Scientist: The surface this antibody Fv covers is a largely acidic helix and the loop after it, on a SinR family protein from Microbacteriaceae.

The target sequence is: MAKYLLSYDLSSPVRNYDDLIKHLESTYGADGHVLESVWLIDSQDSIGDVRDAAREFIDANDKLMVVALKENVGHRWATANLDSVSRWFKGH

The starting Fv is: VH: QVQLVQSGAEVKKPGASVKVSCKASGYTETVKSIGWFRQAPGQGLEWIGDIFLKYGVTNYNEIFKGKATMTADTSTNTAYMELSSLRSEDTAVYYCSRTFEQHIYDYWGQGTLVTVSS VL: DIQMTQRPDSLSASVGDRVTMSCKSSQSLYDSGTGINYLTWYQQKPGQPPKLLIYWGSTRYSGVPDRFSGSGSGTDFTFTISSLQPEDIATYYCQNALSRPATFGQGTKVEIK

Co-folded model of the target and the binder:
Amino acid sequence: MAKYLLSYDLSSPVRNYDDLIKHLESTYGADGHVLESVWLIDSQDSIGDVRDAAREFIDANDKLMVVALKENVGHRWATANLDSVSRWFKGH
Amino acid sequence: QVQLVQSGAEVKKPGASVKVSCKASGYTETVKSIGWFRQAPGQGLEWIGDIFLKYGVTNYNEIFKGKATMTADTSTNTAYMELSSLRSEDTAVYYCSRTFEQHIYDYWGQGTLVTVSS
Amino acid sequence: DIQMTQRPDSLSASVGDRVTMSCKSSQSLYDSGTGINYLTWYQQKPGQPPKLLIYWGSTRYSGVPDRFSGSGSGTDFTFTISSLQPEDIATYYCQNALSRPATFGQGTKVEIK
Repeated sequence: MAKYLLSYDLSSPVRNYDDLIKHLESTYGADGHVLESVWLIDSQDSIGDVRDAAREFIDANDKLMVVALKENVGHRWATANLDSVSRWFKGH
Repeated sequence: QVQLVQSGAEVKKPGASVKVSCKASGYTETVKSIGWFRQAPGQGLEWIGDIFLKYGVTNYNEIFKGKATMTADTSTNTAYMELSSLRSEDTAVYYCSRTFEQHIYDYWGQGTLVTVSS
Repeated sequence: DIQMTQRPDSLSASVGDRVTMSCKSSQSLYDSGTGINYLTWYQQKPGQPPKLLIYWGSTRYSGVPDRFSGSGSGTDFTFTISSLQPEDIATYYCQNALSRPATFGQGTKVEIK
């Protein structure tokens, strides 16, 4: 299992991204949706596969990144006005 | 080095359904996503949708939602597209293609003619 | 949806001629983040599937002869065959690769005089 941070910037103001959100929820879990456009992911899939599956739901002028979180070191975070990150790490 | 082989031509009556197959061979590890297309006689190409094979994740052209259903069988490297409630306007050649880059398609199946007539 | 309009619908030329055709999109296919024009060109011979020739506006796909080229940017694109060969008889399609749905032009049919 590897942990990732996934984030996107969707260019089309009229494009409905419900399908992208449904994909991320069903594949990785809704509890990882920590900010409007930011996801924490725990998966056996490679970083390339995580990116490639999400690409099916975005256009060439949309932006998406996936960053691997370092394993085997205690994760640290600081948040304001949310507890979803803390809950996610406790469960993953 | 990838080949896409589609199922054979079909003749159907209005109201029936048809399922077209698209089997990948060769360097199949490079076949991550398959696009489906329609070309009516004497007409241009229409994109139906893409399917990401590993998860069966689908992305449809809005005009084909409710008409087309794409699925995949990764154990056989085969994509499927089912068309429902066929009408005479659905008479066309249907193609599958490998997605080389997002919305760029480099290897194409030979096409499957679907004829809908009474 | 991005509409793709090709001109002319058909053309006739002699072997060895330089052939050009245009493709216009209803909105820009340029993305400033990548610097790429997301416009693709395909060749389709009668009874055959489409064949990828040019992607990202001007990048030639592997194995495509260098007589085929693409140029232009934004909404206005040109496809050129520098010296028409008998095997180039086909219909040529441009395609929007920027955003869903992937849309095609109506095609330009190329014939030999």

Binder residues carry HC or LC, for heavy or light chain, and unmarked residues are the target's. Numbering runs sequentially along each chain. What are the comparisons based on?

Colleague: Every structure and every shift in binding here is computed by a model, and none is measured. Each mutant is built on the best design so far, the incumbent, and judged against it.

Scientist: Take HC Y55->I with LC D31->I. The tyrosine hydrogen-bonds to D45 and rests on A53, while the aspartate touches N61 and pairs with K63. Does this raise binding?

Colleague: It doesn't; it lowers predicted binding sharply. The model cannot place the mutant reliably, so there are no new contacts to read. Branched isoleucine may fit poorly at either site.

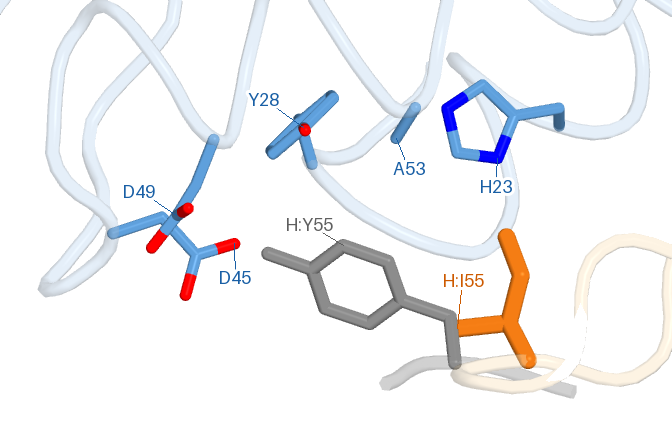
HC Y55->I near D45, D49 and A53, with the old side chain gray, the new one orange and target residues blue. These views use one predicted model apiece and draw its polar contacts as dashes; the description keeps to bonds found in a majority of the models.

Scientist: Does HC F52->H with LC D31->N favour or disfavour binding? The phenylalanine lies across D52, A53 and E56, and the aspartate meets N61 and K63.

Colleague: It disfavours binding in the prediction. Histidine keeps only E56, and asparagine hydrogen-bonds to the A60 backbone instead. Reduced cover of the helix is a plausible cause, though this mutant cannot separate the changes.

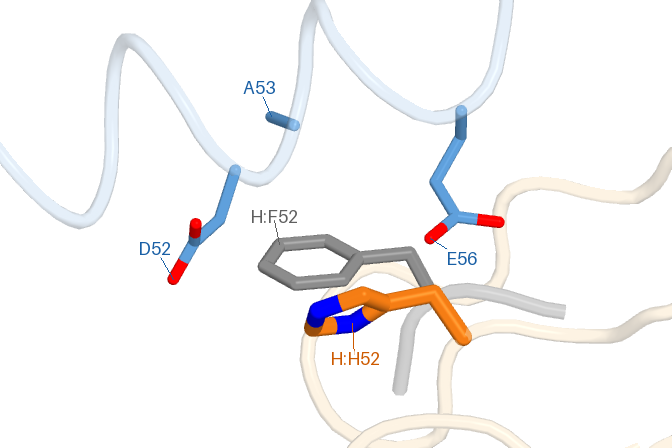
HC F52->H beside D52, A53 and E56.

Scientist: HC D50 sits close to the similarly charged E56, and HC F52 covers the helix. Would HC D50->S with HC F52->M leave binding unaffected?

Colleague: Yes, predicted binding is essentially unaffected, so neither is kept. Serine hydrogen-bonds to E56, and methionine covers D52, A53 and E56. A flexible nonpolar chain may stand in for the ring, or a gain and a loss may cancel.

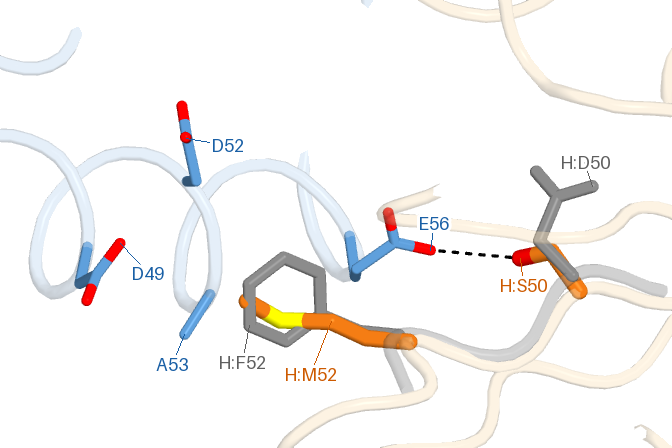
HC F52->M and HC D50->S with D49, D52, A53 and E56.

Scientist: Consider HC S33->K, HC F52->M, HC N59->R and LC L98->A. The original heavy-chain residues all contact E56, and the leucine meets N61 and the A60 backbone. Is this a weaker or stronger partner?

Colleague: Far weaker, the model suggests, and it finds no dependable docking. Methionine is tolerated in the previous mutant, so suspicion falls on the others. Long lysine and arginine side chains may crowd E56 despite their complementary charge.

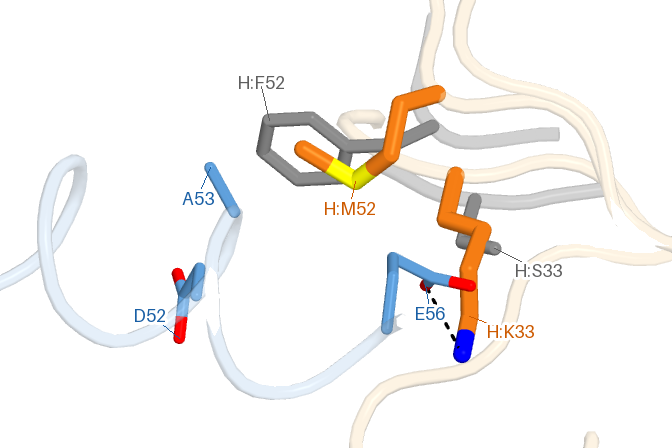
HC F52->M and HC S33->K near D52, A53 and E56.

Scientist: Sort HC Y55->F with LC G33->V, LC S99->T and LC R100->Q as stronger, weaker or unchanged. The tyrosine contacts D45 and A53, the glycine grazes K63, and the serine touches D59. The arginine pairs with D59 and lies against F57 and positively charged R15.

Colleague: Unchanged, as modelled, so the incumbent stays. Phenylalanine contacts D45, D49 and A53, valine reaches K63, and threonine retains D59. Glutamine bonds to the E56 backbone and sheds both the salt bridge and the R15 repulsion, which may offset each other.

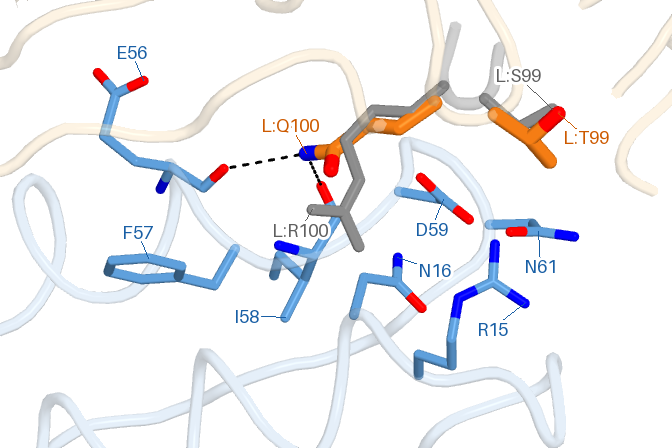
LC R100->Q and LC S99->T with R15, E56, F57 and D59.

Scientist: Will HC Y55->L with HC Q102->I engage the target more strongly? The tyrosine bonds to D45, and the glutamine touches D59 and bonds to the backbone of R55 and I58.

Colleague: Yes, more strongly by prediction, and this becomes the incumbent. Leucine rests against D49, isoleucine against D59 and A60, and HC V57 gains H23 and A53, although LC D31 loses its K63 salt bridge. Nonpolar fit seems to outweigh the lost hydrogen bonds, but neither change can take the credit alone.

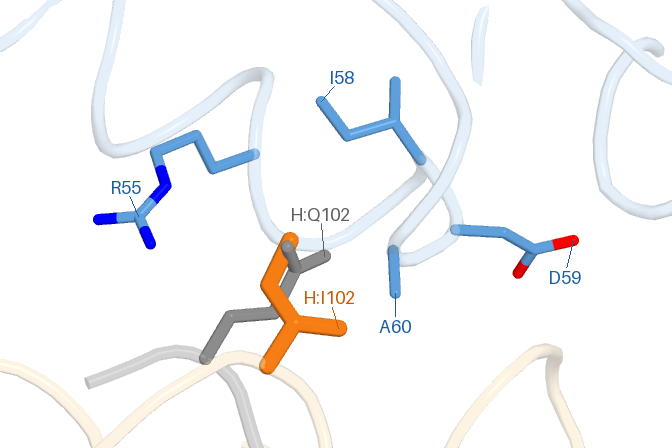
HC Q102->I beside R55, I58, D59 and A60.

Scientist: HC V57 now touches H23, A53, E56 and F57, and HC N59 bonds to the E56 backbone. Does HC V57->I with HC N59->K raise binding?

Colleague: It doesn't; computed binding is flat, and both are dropped. Isoleucine loses A53, while lysine exchanges the backbone bond for a salt bridge with D19. That may be an even trade, since salt bridges exposed to water often add little.

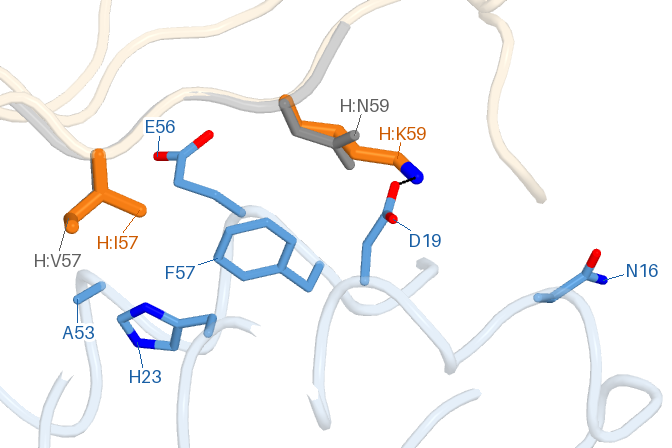
HC V57->I and HC N59->K with D19, H23, A53, E56 and F57.

Scientist: HC S33 hydrogen-bonds to E56, and HC I102 lies against D59 and A60. Is binding favoured or disfavoured by HC S33->K with HC I102->D?

Colleague: Heavily disfavoured in the model, with no trustworthy placement. Aspartate could be repelled by D59, and lysine could be too long for the serine's space. Either might be enough.

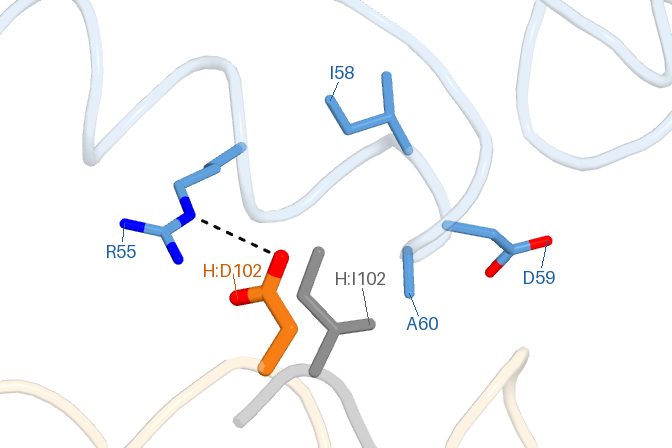
HC I102->D near R55, I58, D59 and A60.

Scientist: LC Y38 leans on A60. Is it true that LC Y38->E would leave binding unaffected?

Colleague: No, binding is expected to drop steeply, and the complex has no reliable arrangement. This change stands alone, so the position matters. Probably the methyl group of A60 needs a nonpolar face, and glutamate instead brings negative charge to an already acidic surface.

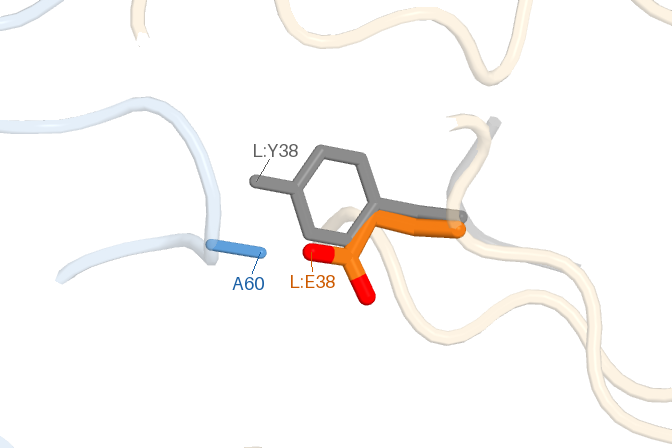
LC Y38->E beside A60, with the mutant laid onto the incumbent's pose.

Scientist: In the incumbent, HC F52 spans D49, D52, A53 and E56. Does HC F52->H alone make a weaker or stronger partner?

Colleague: Weaker, it appears from the prediction. Histidine again holds only E56, and new contacts from HC L55 to D52 and A53 do not make up the loss. The smaller, more polar ring seems to cover this helix poorly.

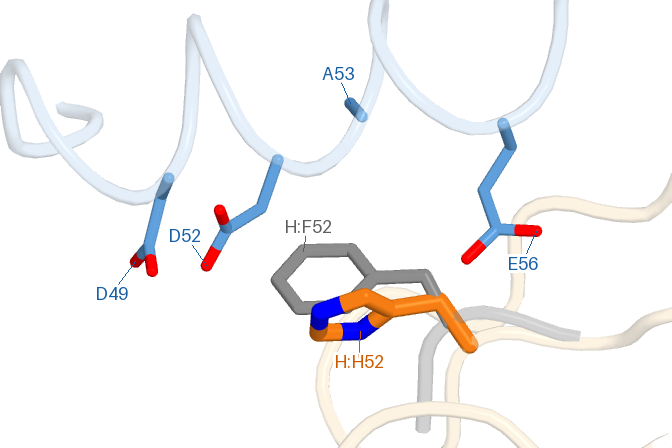
HC F52->H with D49, D52, A53 and E56.

Scientist: Where does HC F52->H belong when joined by HC L55->Y, HC I102->Q and LC A97->G: stronger, weaker or unchanged? The phenylalanine spans the helix, leucine meets D49, isoleucine meets D59 and A60, and alanine just brushes A60.

Colleague: Much weaker, as computed. Histidine touches only E56, tyrosine bonds to D49, glutamine bonds to the I58 backbone, and glycine stays marginal. The loss exceeds that from histidine alone, plausibly because the earlier beneficial pair is also undone.

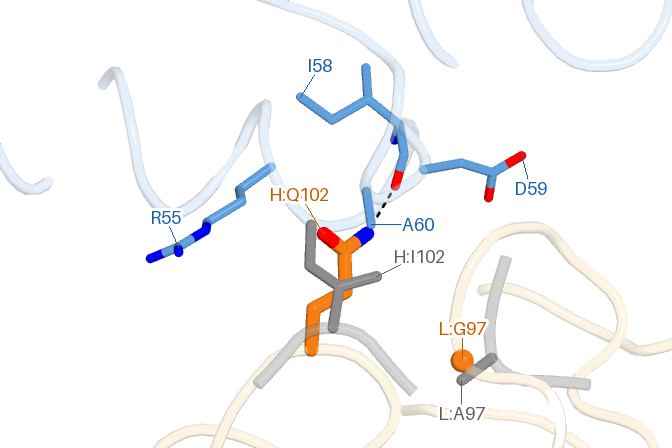
HC I102->Q and LC A97->G near R55, I58, D59 and A60.

Scientist: HC T58 makes only glancing contact with F57. Will HC T58->A let the binder engage more strongly?

Colleague: Yes, more strongly in the model, and it joins the incumbent. Alanine also hardly reaches F57, so the contacts don't explain the gain.

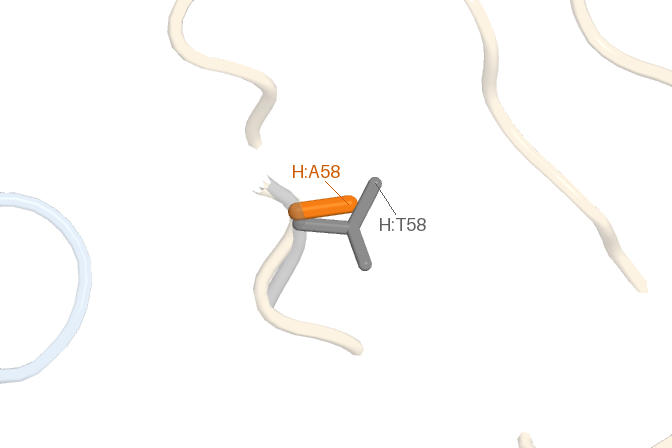
HC T58->A, with no target residue near enough to draw.

Scientist: Take HC S33->L, HC E101->K, HC I102->Y and LC R100->K. The serine bonds to E56, glutamate grazes R55, and isoleucine covers I58 to A60. The arginine pairs with D59 and bonds to the backbone of E56 and I58. Does the set raise binding?

Colleague: It doesn't; predicted binding falls a long way. Leucine touches E56 without a hydrogen bond, HC K101 finds no lasting partner, and tyrosine bonds to the I58 backbone. LC K100 pairs with E56 instead of D59, and HC F52 loses E56. Crowding around E56 may contribute, as every mutant that enlarges HC S33 fares badly, though always with other changes.

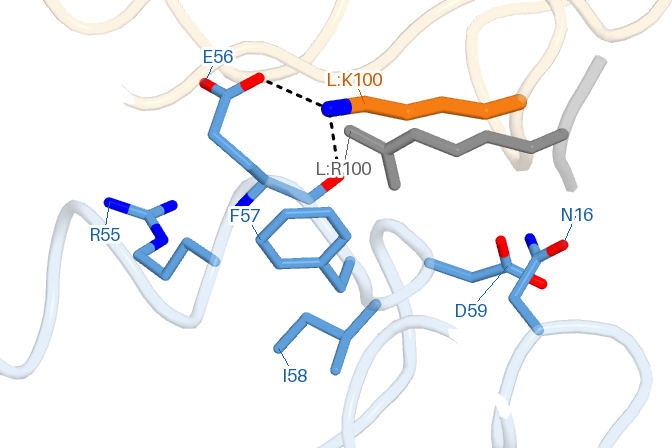
LC R100->K with E56, F57, I58 and D59.

Scientist: HC K32 forms a salt bridge with D52 but sits near positively charged R51. Does HC K32->E favour or disfavour binding?

Colleague: It disfavours modelled binding. Glutamate picks up a salt bridge with R55 but now faces D52 with the same charge. Complementing D52 apparently matters more than pairing with the arginine.

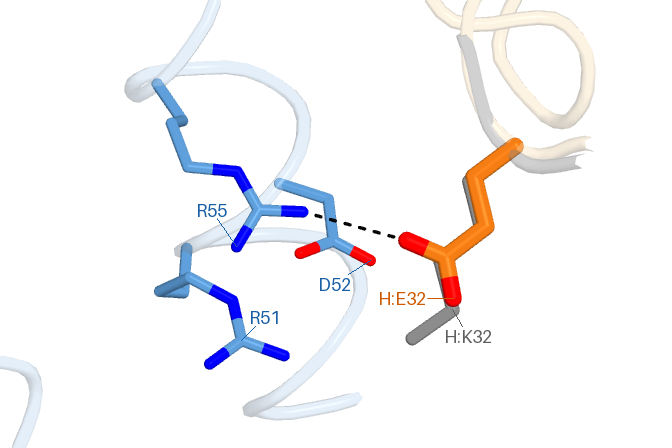
HC K32->E among R51, D52 and R55.

Scientist: Would HC T99->V, HC I104->T, LC G33->D and LC Y38->F together leave binding unaffected? Of the old residues, only the tyrosine has a persistent contact, with A60.

Colleague: No, binding is predicted to rise, and all four enter the incumbent. Aspartate forms a salt bridge with K63, phenylalanine keeps the ring against A60, and the heavy-chain pair still lacks regular contact. The salt bridge is an attractive explanation, but nothing isolates it. The tyrosine hydroxyl looks dispensable.

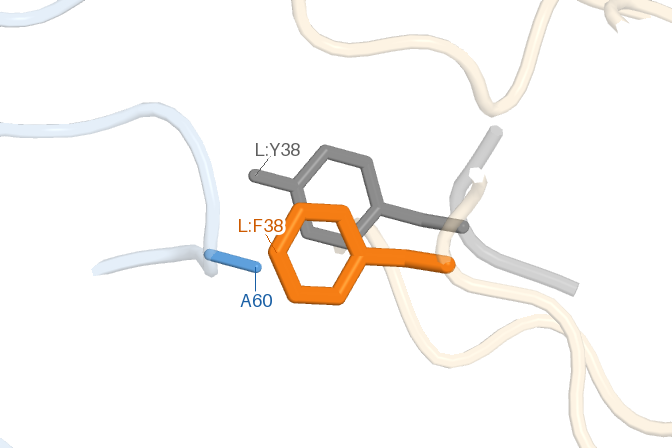
LC Y38->F beside A60.

Scientist: HC H103 skims I58 and D59, and LC A97 skims A60. Is the mutant with HC H103->L and LC A97->G a weaker or stronger partner?

Colleague: Apparently neither, going by the prediction, so the incumbent stands. Leucine has no consistent contact, and glycine scarcely meets A60. These side chains probably contribute little at the interface.

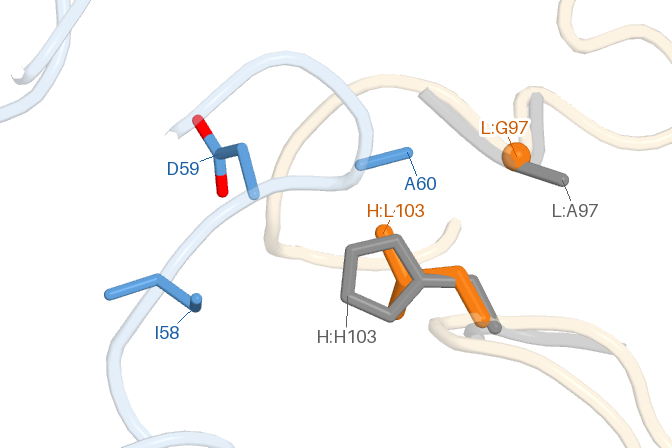
HC H103->L and LC A97->G near I58, D59 and A60.

Scientist: HC F52 covers D49, D52, A53 and E56, and HC K54 pairs with D49. Is HC F52->E with HC K54->N stronger, weaker or unchanged?

Colleague: Far weaker, as predicted. Glutamate touches just A53 and E56, asparagine hardly reaches D45 and D49, and HC K32 loses its bridge to D52. Adding an acid while removing a base likely sets the binder against the helix's negative charge.

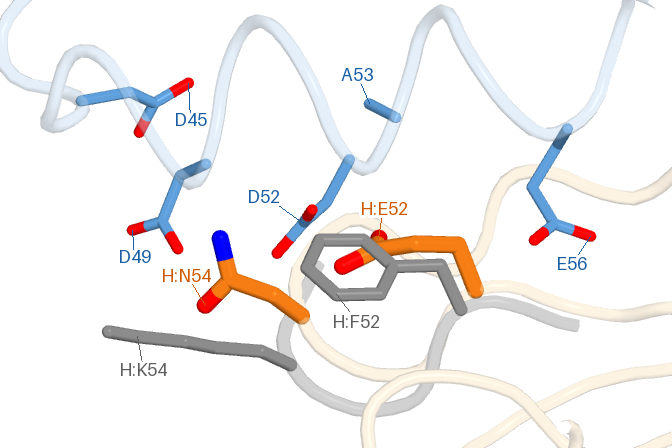
HC F52->E and HC K54->N with D45, D49, D52, A53 and E56.

Scientist: Which design comes out best overall?

Colleague: The one carrying HC Y55->L, HC T58->A, HC T99->V, HC Q102->I, HC I104->T, LC G33->D and LC Y38->F. Its predicted binding is far better than the starting design's, and its interface is modelled with confidence.

Its sequence is: VH: QVQLVQSGAEVKKPGASVKVSCKASGYTETVKSIGWFRQAPGQGLEWIGDIFLKLGVANYNEIFKGKATMTADTSTNTAYMELSSLRSEDTAVYYCSRVFEIHTYDYWGQGTLVTVSS VL: DIQMTQRPDSLSASVGDRVTMSCKSSQSLYDSDTGINFLTWYQQKPGQPPKLLIYWGSTRYSGVPDRFSGSGSGTDFTFTISSLQPEDIATYYCQNALSRPATFGQGTKVEIK

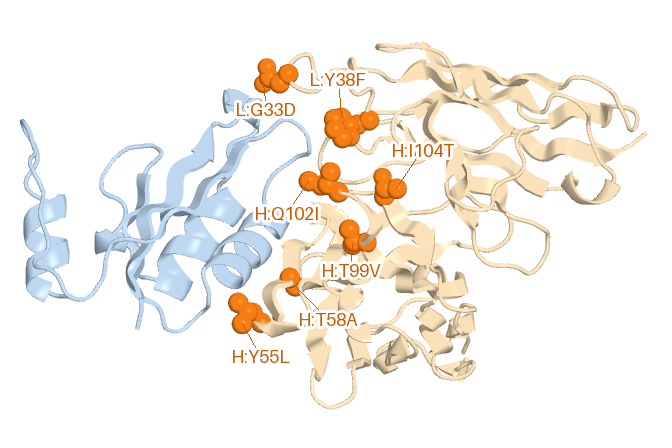
The whole final complex, with the target pale blue, the binder pale orange and side chains that differ from the start as orange spheres.

Scientist: What does this target want from a binder?

Colleague: On the helix, the predictions favour a broad nonpolar side chain at HC 52, flanked by lysines at HC 32 and HC 54 that pair with D52 and D49. A small hydrogen-bonding residue at HC 33 appears to suit E56. Leucine at HC 55 and isoleucine at HC 102 are favoured as a pair, and alanine at HC 58 helps for no visible reason.

Along the loop, they favour an aromatic ring at LC 38 against A60, with LC L98 and LC R100 supplying backbone hydrogen bonds and perhaps an acid at LC 33 reaching K63. They argue against histidine at HC 52 and glutamate at HC 32 or LC 38. Less certainly, because those changes come in groups, they also argue against acids at HC 52 or HC 102 and bulk at HC 33.